Replacements in a minibinder modelled against dUTP diphosphatase

A phenylalanine in one of the target's loops stood out at the site, beside two consecutive prolines and short strands rich in nonpolar side chains. The target was dUTP diphosphatase, the enzyme that hydrolyses dUTP, and the binder was a helical protein of 63 residues. All structures were computed, and every reported change in binding came from a prediction model's assessment of the interface, not from measurement.

Target sequence: MATALEALLVYRLGEQGRLPEQLGTSGIYTLFSPIDFVVPPNGAAIIYLQIRIAIPDAYVGQLGSLREQVRDGVFVGAEYLDSSVTSELKVLLFNHSPYFYQGNAGDAVARLKLTRVFYPSVQEATIV

Starting binder sequence: EMTYEEALAFVRKVFKEYPDKFRTLKESLEIALKSGLSKEILFEYVKILEKAVEKYLKELENQ

The predicted pose of the binder on its target:
């Protein structure tokens, strides 16, 4: 039986794990922290989201920064996710400010962008 | 008044006593230590960790 599954499957690994929130019908999803956290001045923190996301075959996920965090000097470490990733999703935050960054449980901490990937073979074209 | 070494000992003791409760704080401190951790920042970690432990203990008392 063939199943055409077009859903983003998300597994909650802890009670505070939160499902990503899709922006409209786009391939952009907001990711949320399950915990309160801090990122020290000129430092970093790893936020474990208590979820696992099953990226579909032929798609790649890119983690990205939130505009509001960037205004405070906080950036997400770039990461690509594909269908081979089966571990707990985590977000690395860097703080390029002289102040502690305070986050709360339920706050958005990153976005995920899904993009369909096509890797065509190389072929020489003919000029006519 | 707490010294730098006394602050490190406190933080390490808390992480040993509660190995699964403060994973993000623990890893953030470990990252900072590799980069060179100022006394000022370390003392802020102590204050934050003390509040987190106090909150956790109060939650246990209410069960």
């Amino acid at each position: 039986m063939a199943t055409a599954l077009e859903a983003l499957l998300v597994y909650r690994l802890g009670e505070q794990g939160r499902l990503p929130e899709q922006l409209g019908t786009s391939g952009i999803y907001t990711l949320f922290s399950p915990i309160d956290f801090v990122v020290p001045p000129n430092g970093a923190a790893i936020i474990y989201l208590q979820i696992r996301i099953a990226i579909p075959d032929a798609y790649v996920g890119q983690l990205g920064s939130l505009r509001e965090q960037v205004r405070d000097g906080v950036f997400v470490g770039a990461e690509y996710l594909d269908s081979s990733v089966t571990s707990e999703l985590k977000v690395l935050l860097f703080n390029h400010s002289p102040y502690f960054y305070q986050g709360n449980a339920g706050d958005a901490v990153a976005r995920l962008k899904l993009t369909r990937v096509f890797y065509p073979s190389v072929q020489e074209a003919t000029i006519v | 008044e707490m010294t730098y070494e006394e602050a490190l000992a406190f933080v390490r003791k808390v992480f040993k006593e509660y190995p699964d409760k403060f994973r993000t704080l623990k890893e953030s401190l470990e990252i900072a230590l590799k980069s060179g951790l100022s006394k000022e920042i370390l003392f802020e970690y102590v204050k934050i960790l003390e509040k987190a432990v106090e909150k956790y203990l109060k939650e246990l008392e209410n069960q």

Each round made one or more replacements in the working design, the best binder up to that point, and was compared with it.

(1) R23H + E44F, in helices 2 and 3, had a negative predicted effect. The variant traded two charged side chains for an imidazole and a phenyl ring. The model could not place either the starting binder or the variant reliably on the target, so no contacts could explain the decline. The starting binder remained the working design.

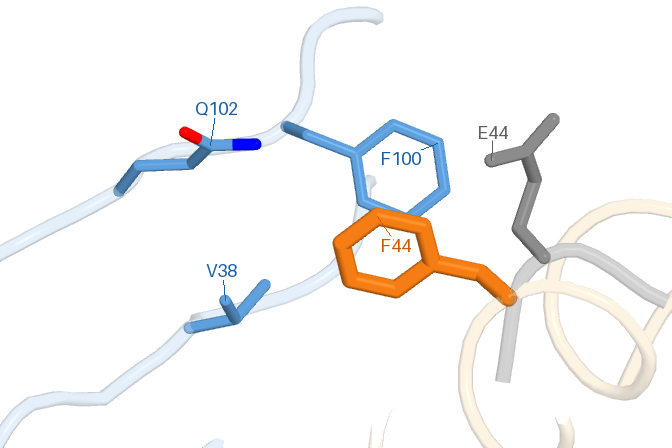
E44F near target V38, F100 and Q102, with the old side chain in gray, the new one in orange and target residues in blue. Dashes in these pictures mark polar contacts in a single prediction; the text follows the consensus of the predictions, so the two can differ.

(2) L25G + E44S + Y45R made the binder less likely to bind, by the model. Helix 2 acquired a glycine, which tends to loosen helices, while helix 3 lost an acid and exchanged an aromatic ring for a positive charge. The binder's position was again uncertain, leaving the cause unresolved, and the replacements were dropped.

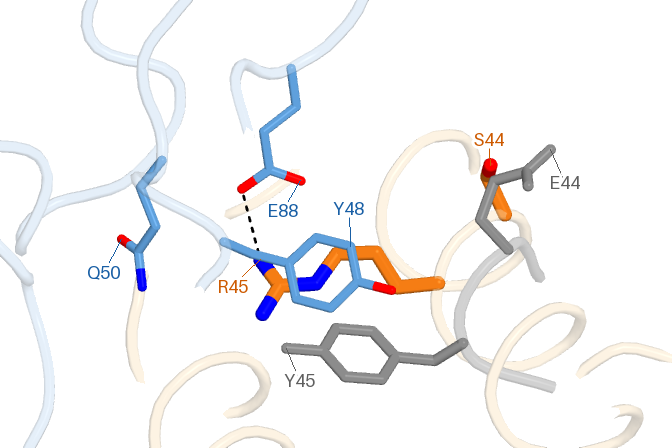
Y45R and E44S near target Y48, Q50 and E88, with the old binder superimposed on the new pose.

(3) S28A, in helix 2, increased predicted affinity. With serine there, the binder had no dependable placement. With alanine it settled into a defined one, the methyl group resting against target P40 and A45. Alanine favors helices and has no hydroxyl needing a partner, so it probably suited a close approach to this nonpolar patch. The variant became the working design.

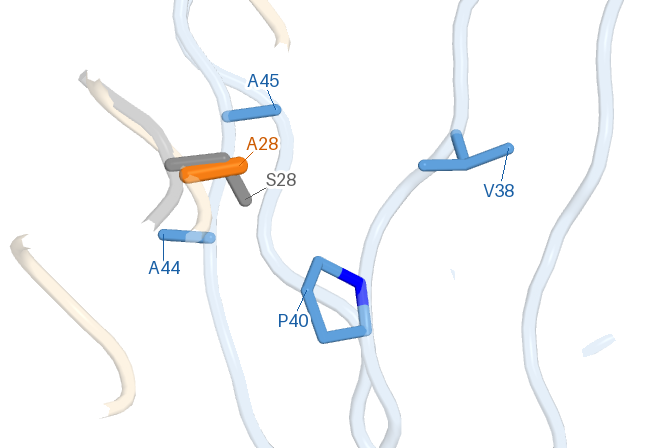
S28A with target V38, P40, A44 and A45.

(4) With E44I, in helix 3, predicted affinity decreased sharply. The glutamate had lain against target F100, and without it the model no longer settled on a binding mode. A hydrophobic side chain might have seemed a natural partner for that ring. Glutamate, however, can offer its methylene groups to a ring while keeping its charge in water, and that combination may have mattered. The working design kept E44.

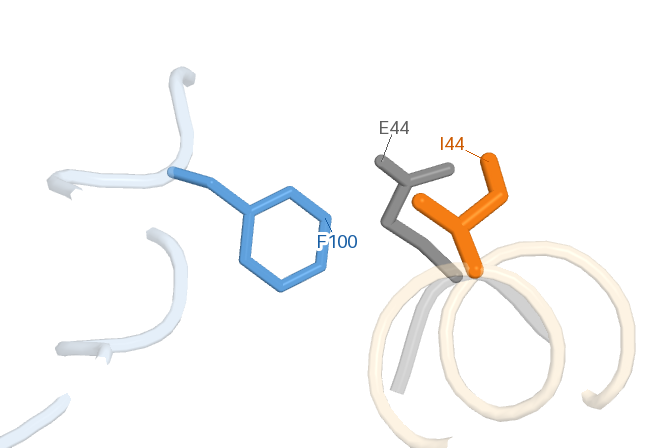
E44I beside target F100.

(5) T24N + E27D + K55Q had a strongly negative predicted effect. In helix 2, T24 had touched target I35 and hydrogen-bonded to the backbone of target I46, while E27 had lain against target Y48 and hydrogen-bonded to it. In helix 3, K55 had formed a salt bridge with target D36. The variant had no reliable placement and was discarded. Asparagine lacks threonine's methyl group, aspartate has less reach than glutamate, and glutamine is uncharged, so any of the three could have contributed.

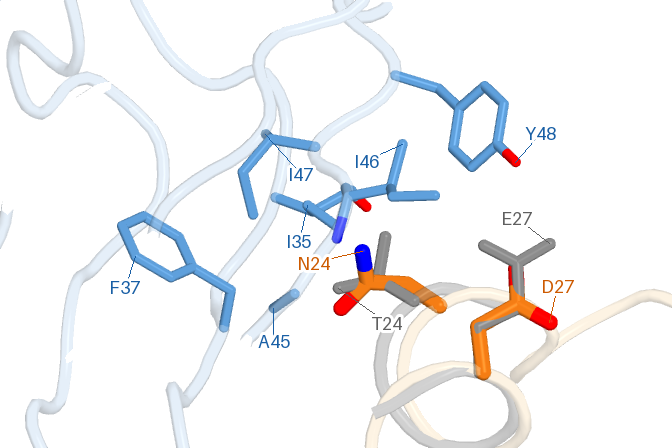
T24N and E27D, superimposed on the earlier design's pose, with target I35, F37, A45, I46, I47 and Y48.

(6) I41N, in helix 3, left predicted affinity essentially unchanged. Isoleucine had rested against target P41 and F100. Asparagine kept the P41 contact, left F100 and hydrogen-bonded to the backbone of target P98. The binder shifted, bringing its L25, I31 and L37 against target V38, P40 and F100, respectively. Meanwhile binder R23 parted from target Y48, and binder T24 from target I35 and I46. Gains and losses apparently balanced, and I41 was retained.

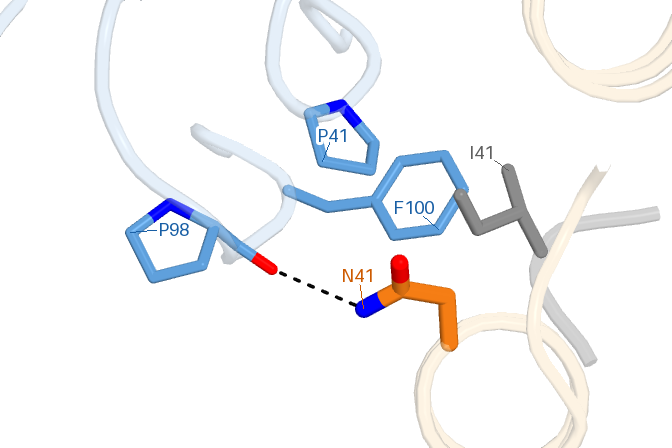
I41N with target P41, P98 and F100.

(7) After L25F + E44R + Y45W, the binder was far less likely to bind, by the model. L25 in helix 2 had only grazed target V38, whereas E44 and Y45 in helix 3 had both met target F100. The variant could not be positioned with confidence and was not kept. Larger rings may have crowded the interface, but the loss of E44 was itself a plausible cause, given round 4.

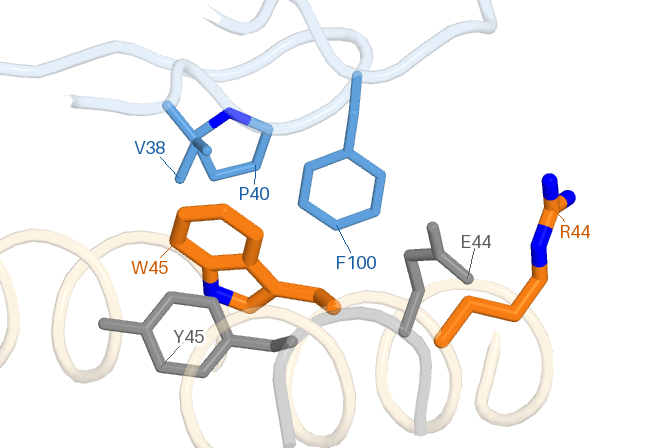
Y45W and E44R, superimposed on the earlier design's pose, with target V38, P40 and F100.

(8) The predicted effect of K21R + L25N, both in helix 2, was negative. K21 had made no consistent contact, and L25 had only brushed target V38. The pair preserved a positive charge and turned a nonpolar side chain polar, after which the binder's placement became uncertain. The sparse earlier contacts did not explain this, and the working design stayed as it was.

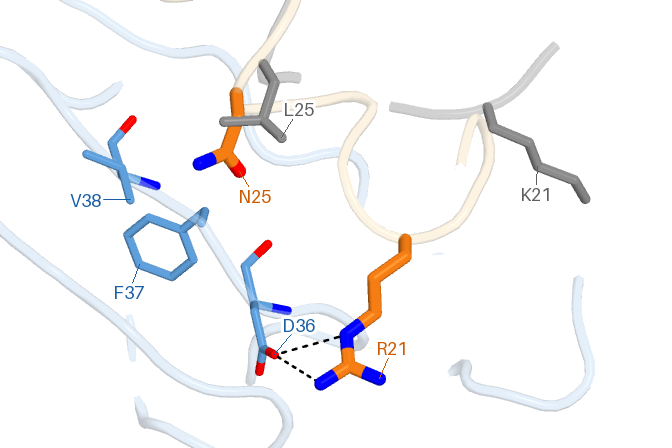
L25N and K21R with target D36, F37 and V38.

(9) F10Y + L37M + A52F greatly increased predicted affinity. None of the original residues had touched the target consistently, and neither did Y10 in helix 1. M37, in the loop between helices 2 and 3, now reached target P40, while F52 in helix 3 spread across target D36, F37 and V38. Binder L25 came against target F37. Binder T24 met target I47 and moved its hydrogen bond from the backbone of target I46 to that of Y48. Binder A28 and I31 lost touch with target P40 and A44, respectively. The new ring and flexible methionine plausibly covered surface that had been out of reach, although neither was tested alone. All three replacements entered the working design.

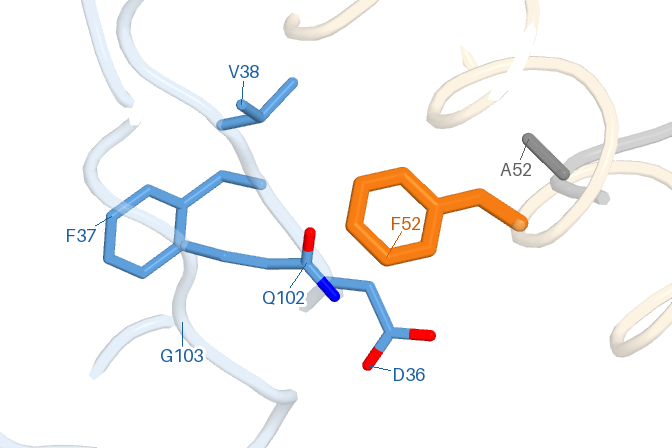
A52F with target D36, F37, V38, Q102 and G103.

(10) L25N + K26R, in helix 2, had a strongly positive predicted effect. Leucine had simply rested against target F37. Asparagine kept that contact and added hydrogen bonds to the backbone of target D36 and V38, while position 26 stayed out of steady contact as either lysine or arginine. Binder T24 returned from the backbone of target Y48 to that of I46, binder L49 reached target V38, and binder K55 lay less snugly against target D36. An amide can both donate and accept hydrogen bonds, which suits an exposed stretch of backbone, but its effect was not separated from that of K26R. L25N had also been part of the decline in round 8, so any benefit probably depended on its surroundings, perhaps the fit established in round 9. Both replacements were carried forward.

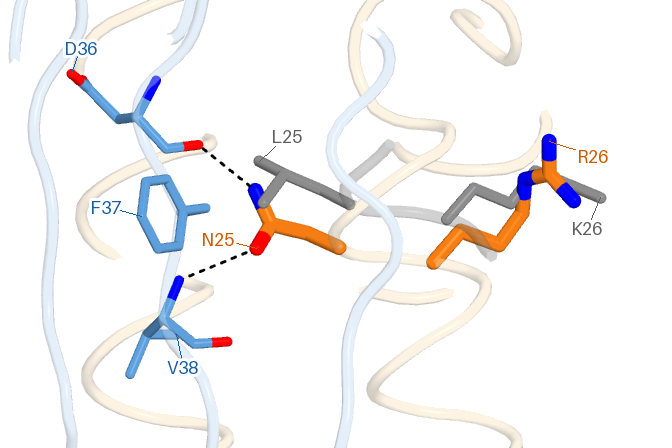
L25N and K26R with target D36, F37 and V38.

(11) With L42F, in helix 3, the binder was about as likely to bind as before, by the model. Neither side chain engaged the target consistently. Elsewhere, contacts were reshuffled: binder I31 and A32 reached target A44 and P40, for example, while binder Y45 and L49 left target P40 and V38. The added ring seemed to have no target surface to cover, and L42 was kept.

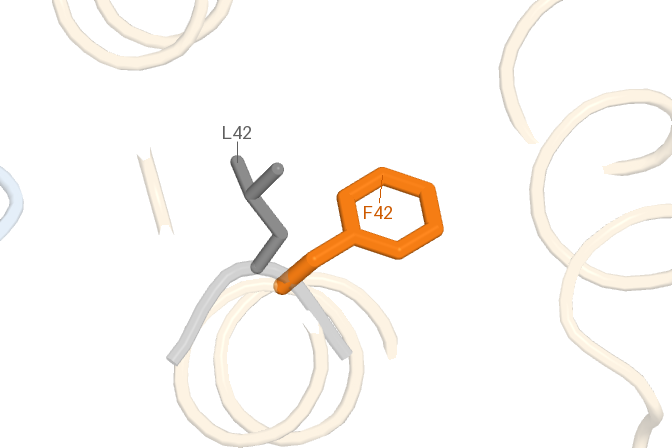
L42F, with no target residue near enough to be drawn.

(12) Predicted affinity decreased steeply with I41F + E44M + Y45K, all in helix 3. The original residues had all met target F100, with I41 also touching target P41 and Y45 touching target V38 and P40. The variant lost its defined placement and was set aside. It enlarged one side chain, removed the glutamate and put a charge where a ring had covered nonpolar surface. Disruption around F100 was a likely explanation, but no single replacement could be blamed.

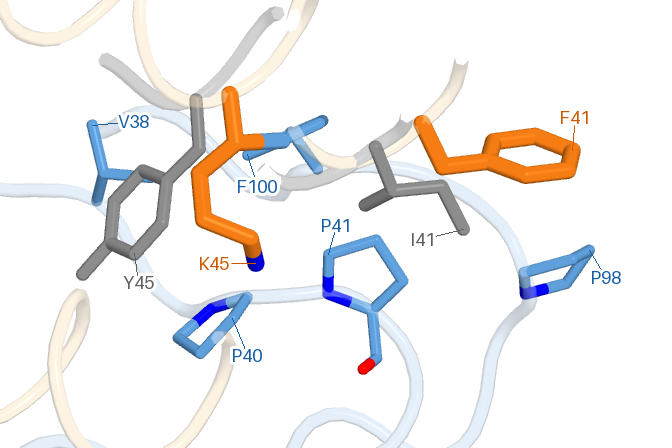
Y45K and I41F with target V38, P40, P41, P98 and F100.

(13) K21R, in helix 2, had a negligible predicted effect. Lysine had made glancing contact with target Q16 and I35, whereas arginine hydrogen-bonded to Q16. Such a bond at the rim of an interface competes with water and may have been worth little. The replacement was not adopted.

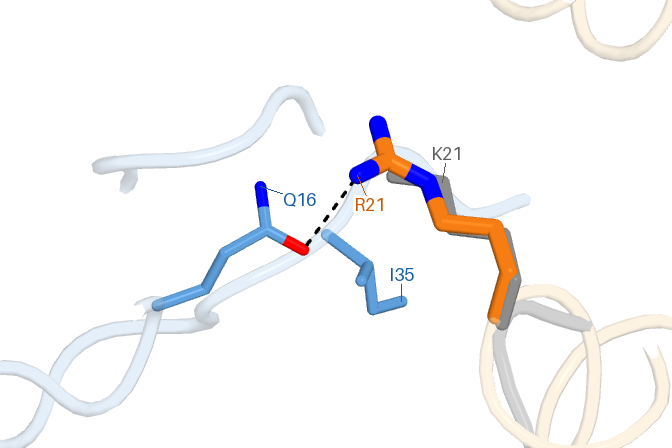
K21R with target Q16 and I35.

(14) I41N + Y45F + E54K, in helix 3, left predicted affinity about level. N41 touched target P41 and F100, as isoleucine had. F45 held on to target V38 and F100 but not P40, and position 54 had no lasting contact with either charge. Among other small rearrangements, binder R23 lost its salt bridge with target E88 and gained a hydrogen bond to target Y48. The result suggested that the tyrosine's hydroxyl was dispensable when the ring remained. The working design was unchanged.

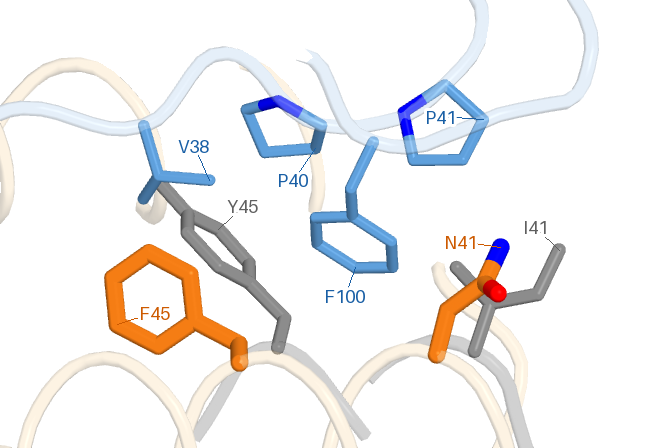
Y45F and I41N with target V38, P40, P41 and F100.

(15) The predicted effect of E17A, in helix 1, was neutral. Neither glutamate nor alanine made steady contact with the target, so removing the charge presumably cost the interface nothing. E17 stayed in the working design.

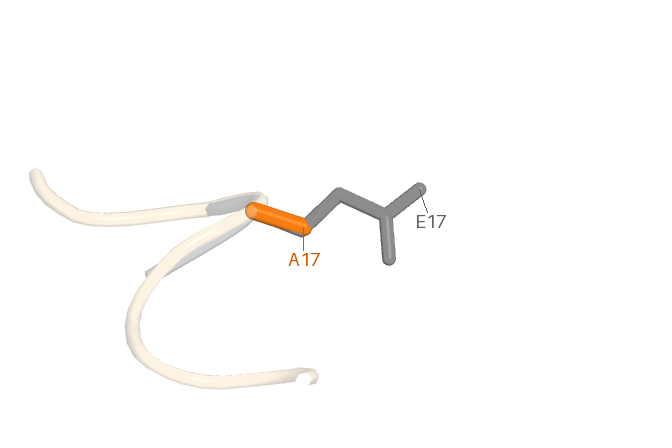
E17A, with no target residue within drawing range.

(16) E50K, in helix 3, made the binder neither more nor less likely to bind, by the model. The position had no consistent target partner before or after, which probably explained why reversing its charge mattered so little. The replacement was not kept.

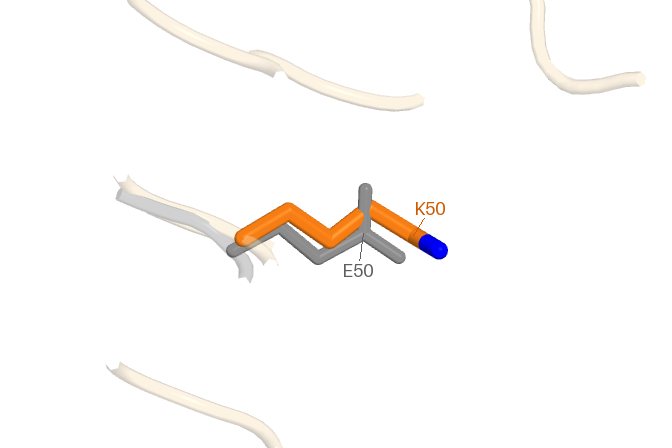
E50K, with no target residue close enough to show.

The best design overall was the one from round 10, carrying F10Y + L25N + K26R + S28A + L37M + A52F. It was far more likely to bind than the starting binder, by the model, and its interface was predicted with confidence.

Final binder sequence: EMTYEEALAYVRKVFKEYPDKFRTNREALEIALKSGMSKEILFEYVKILEKFVEKYLKELENQ

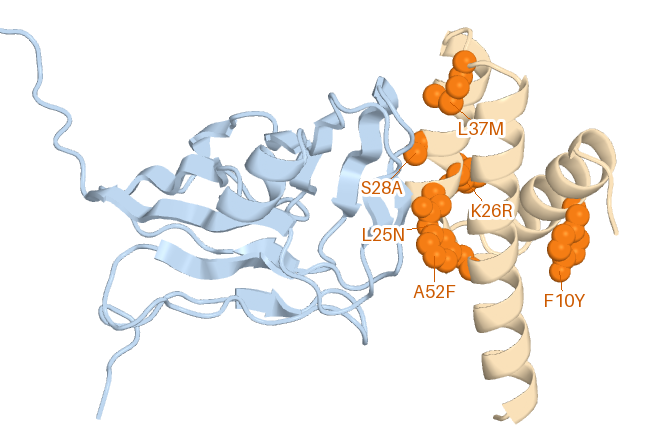
The whole final complex, with the target in pale blue, the binder in pale orange and the side chains that differ from the start as orange spheres.

The predictions favored a binder that covered the nonpolar surface around target V38, P40, P41 and F100. Helix 3 supplied most of that cover through I41, E44, Y45, I48 and L49, helped by M37 in the loop. The preferred design had glutamate at 44, a tyrosine at 45, for which phenylalanine could stand in, and an aromatic ring at 52 lying across target D36, F37, V38 and Q102. Position 41 tolerated either isoleucine or asparagine.

In helix 2, the predictions favored a small nonpolar side chain at 28, against target A45, and short polar ones able to bond to the target backbone: T24 to I46 and, in the later design, N25 to D36 and V38. Charged binder residues completed the interface, with E27 bonding to target Y48, R23 pairing with target E88, and K55 with target D36, though the R23 salt bridge appeared expendable.

The clearest change to avoid was replacing binder E44, since every variant without it fared worse in the model, although only E44I was tested alone. Altering T24, E27 and K55 together was also disfavored, as were combinations that put a positive charge or tryptophan at 45. The replacements tried at binder positions 17, 21, 42, 50 and 54 offered no predicted gain.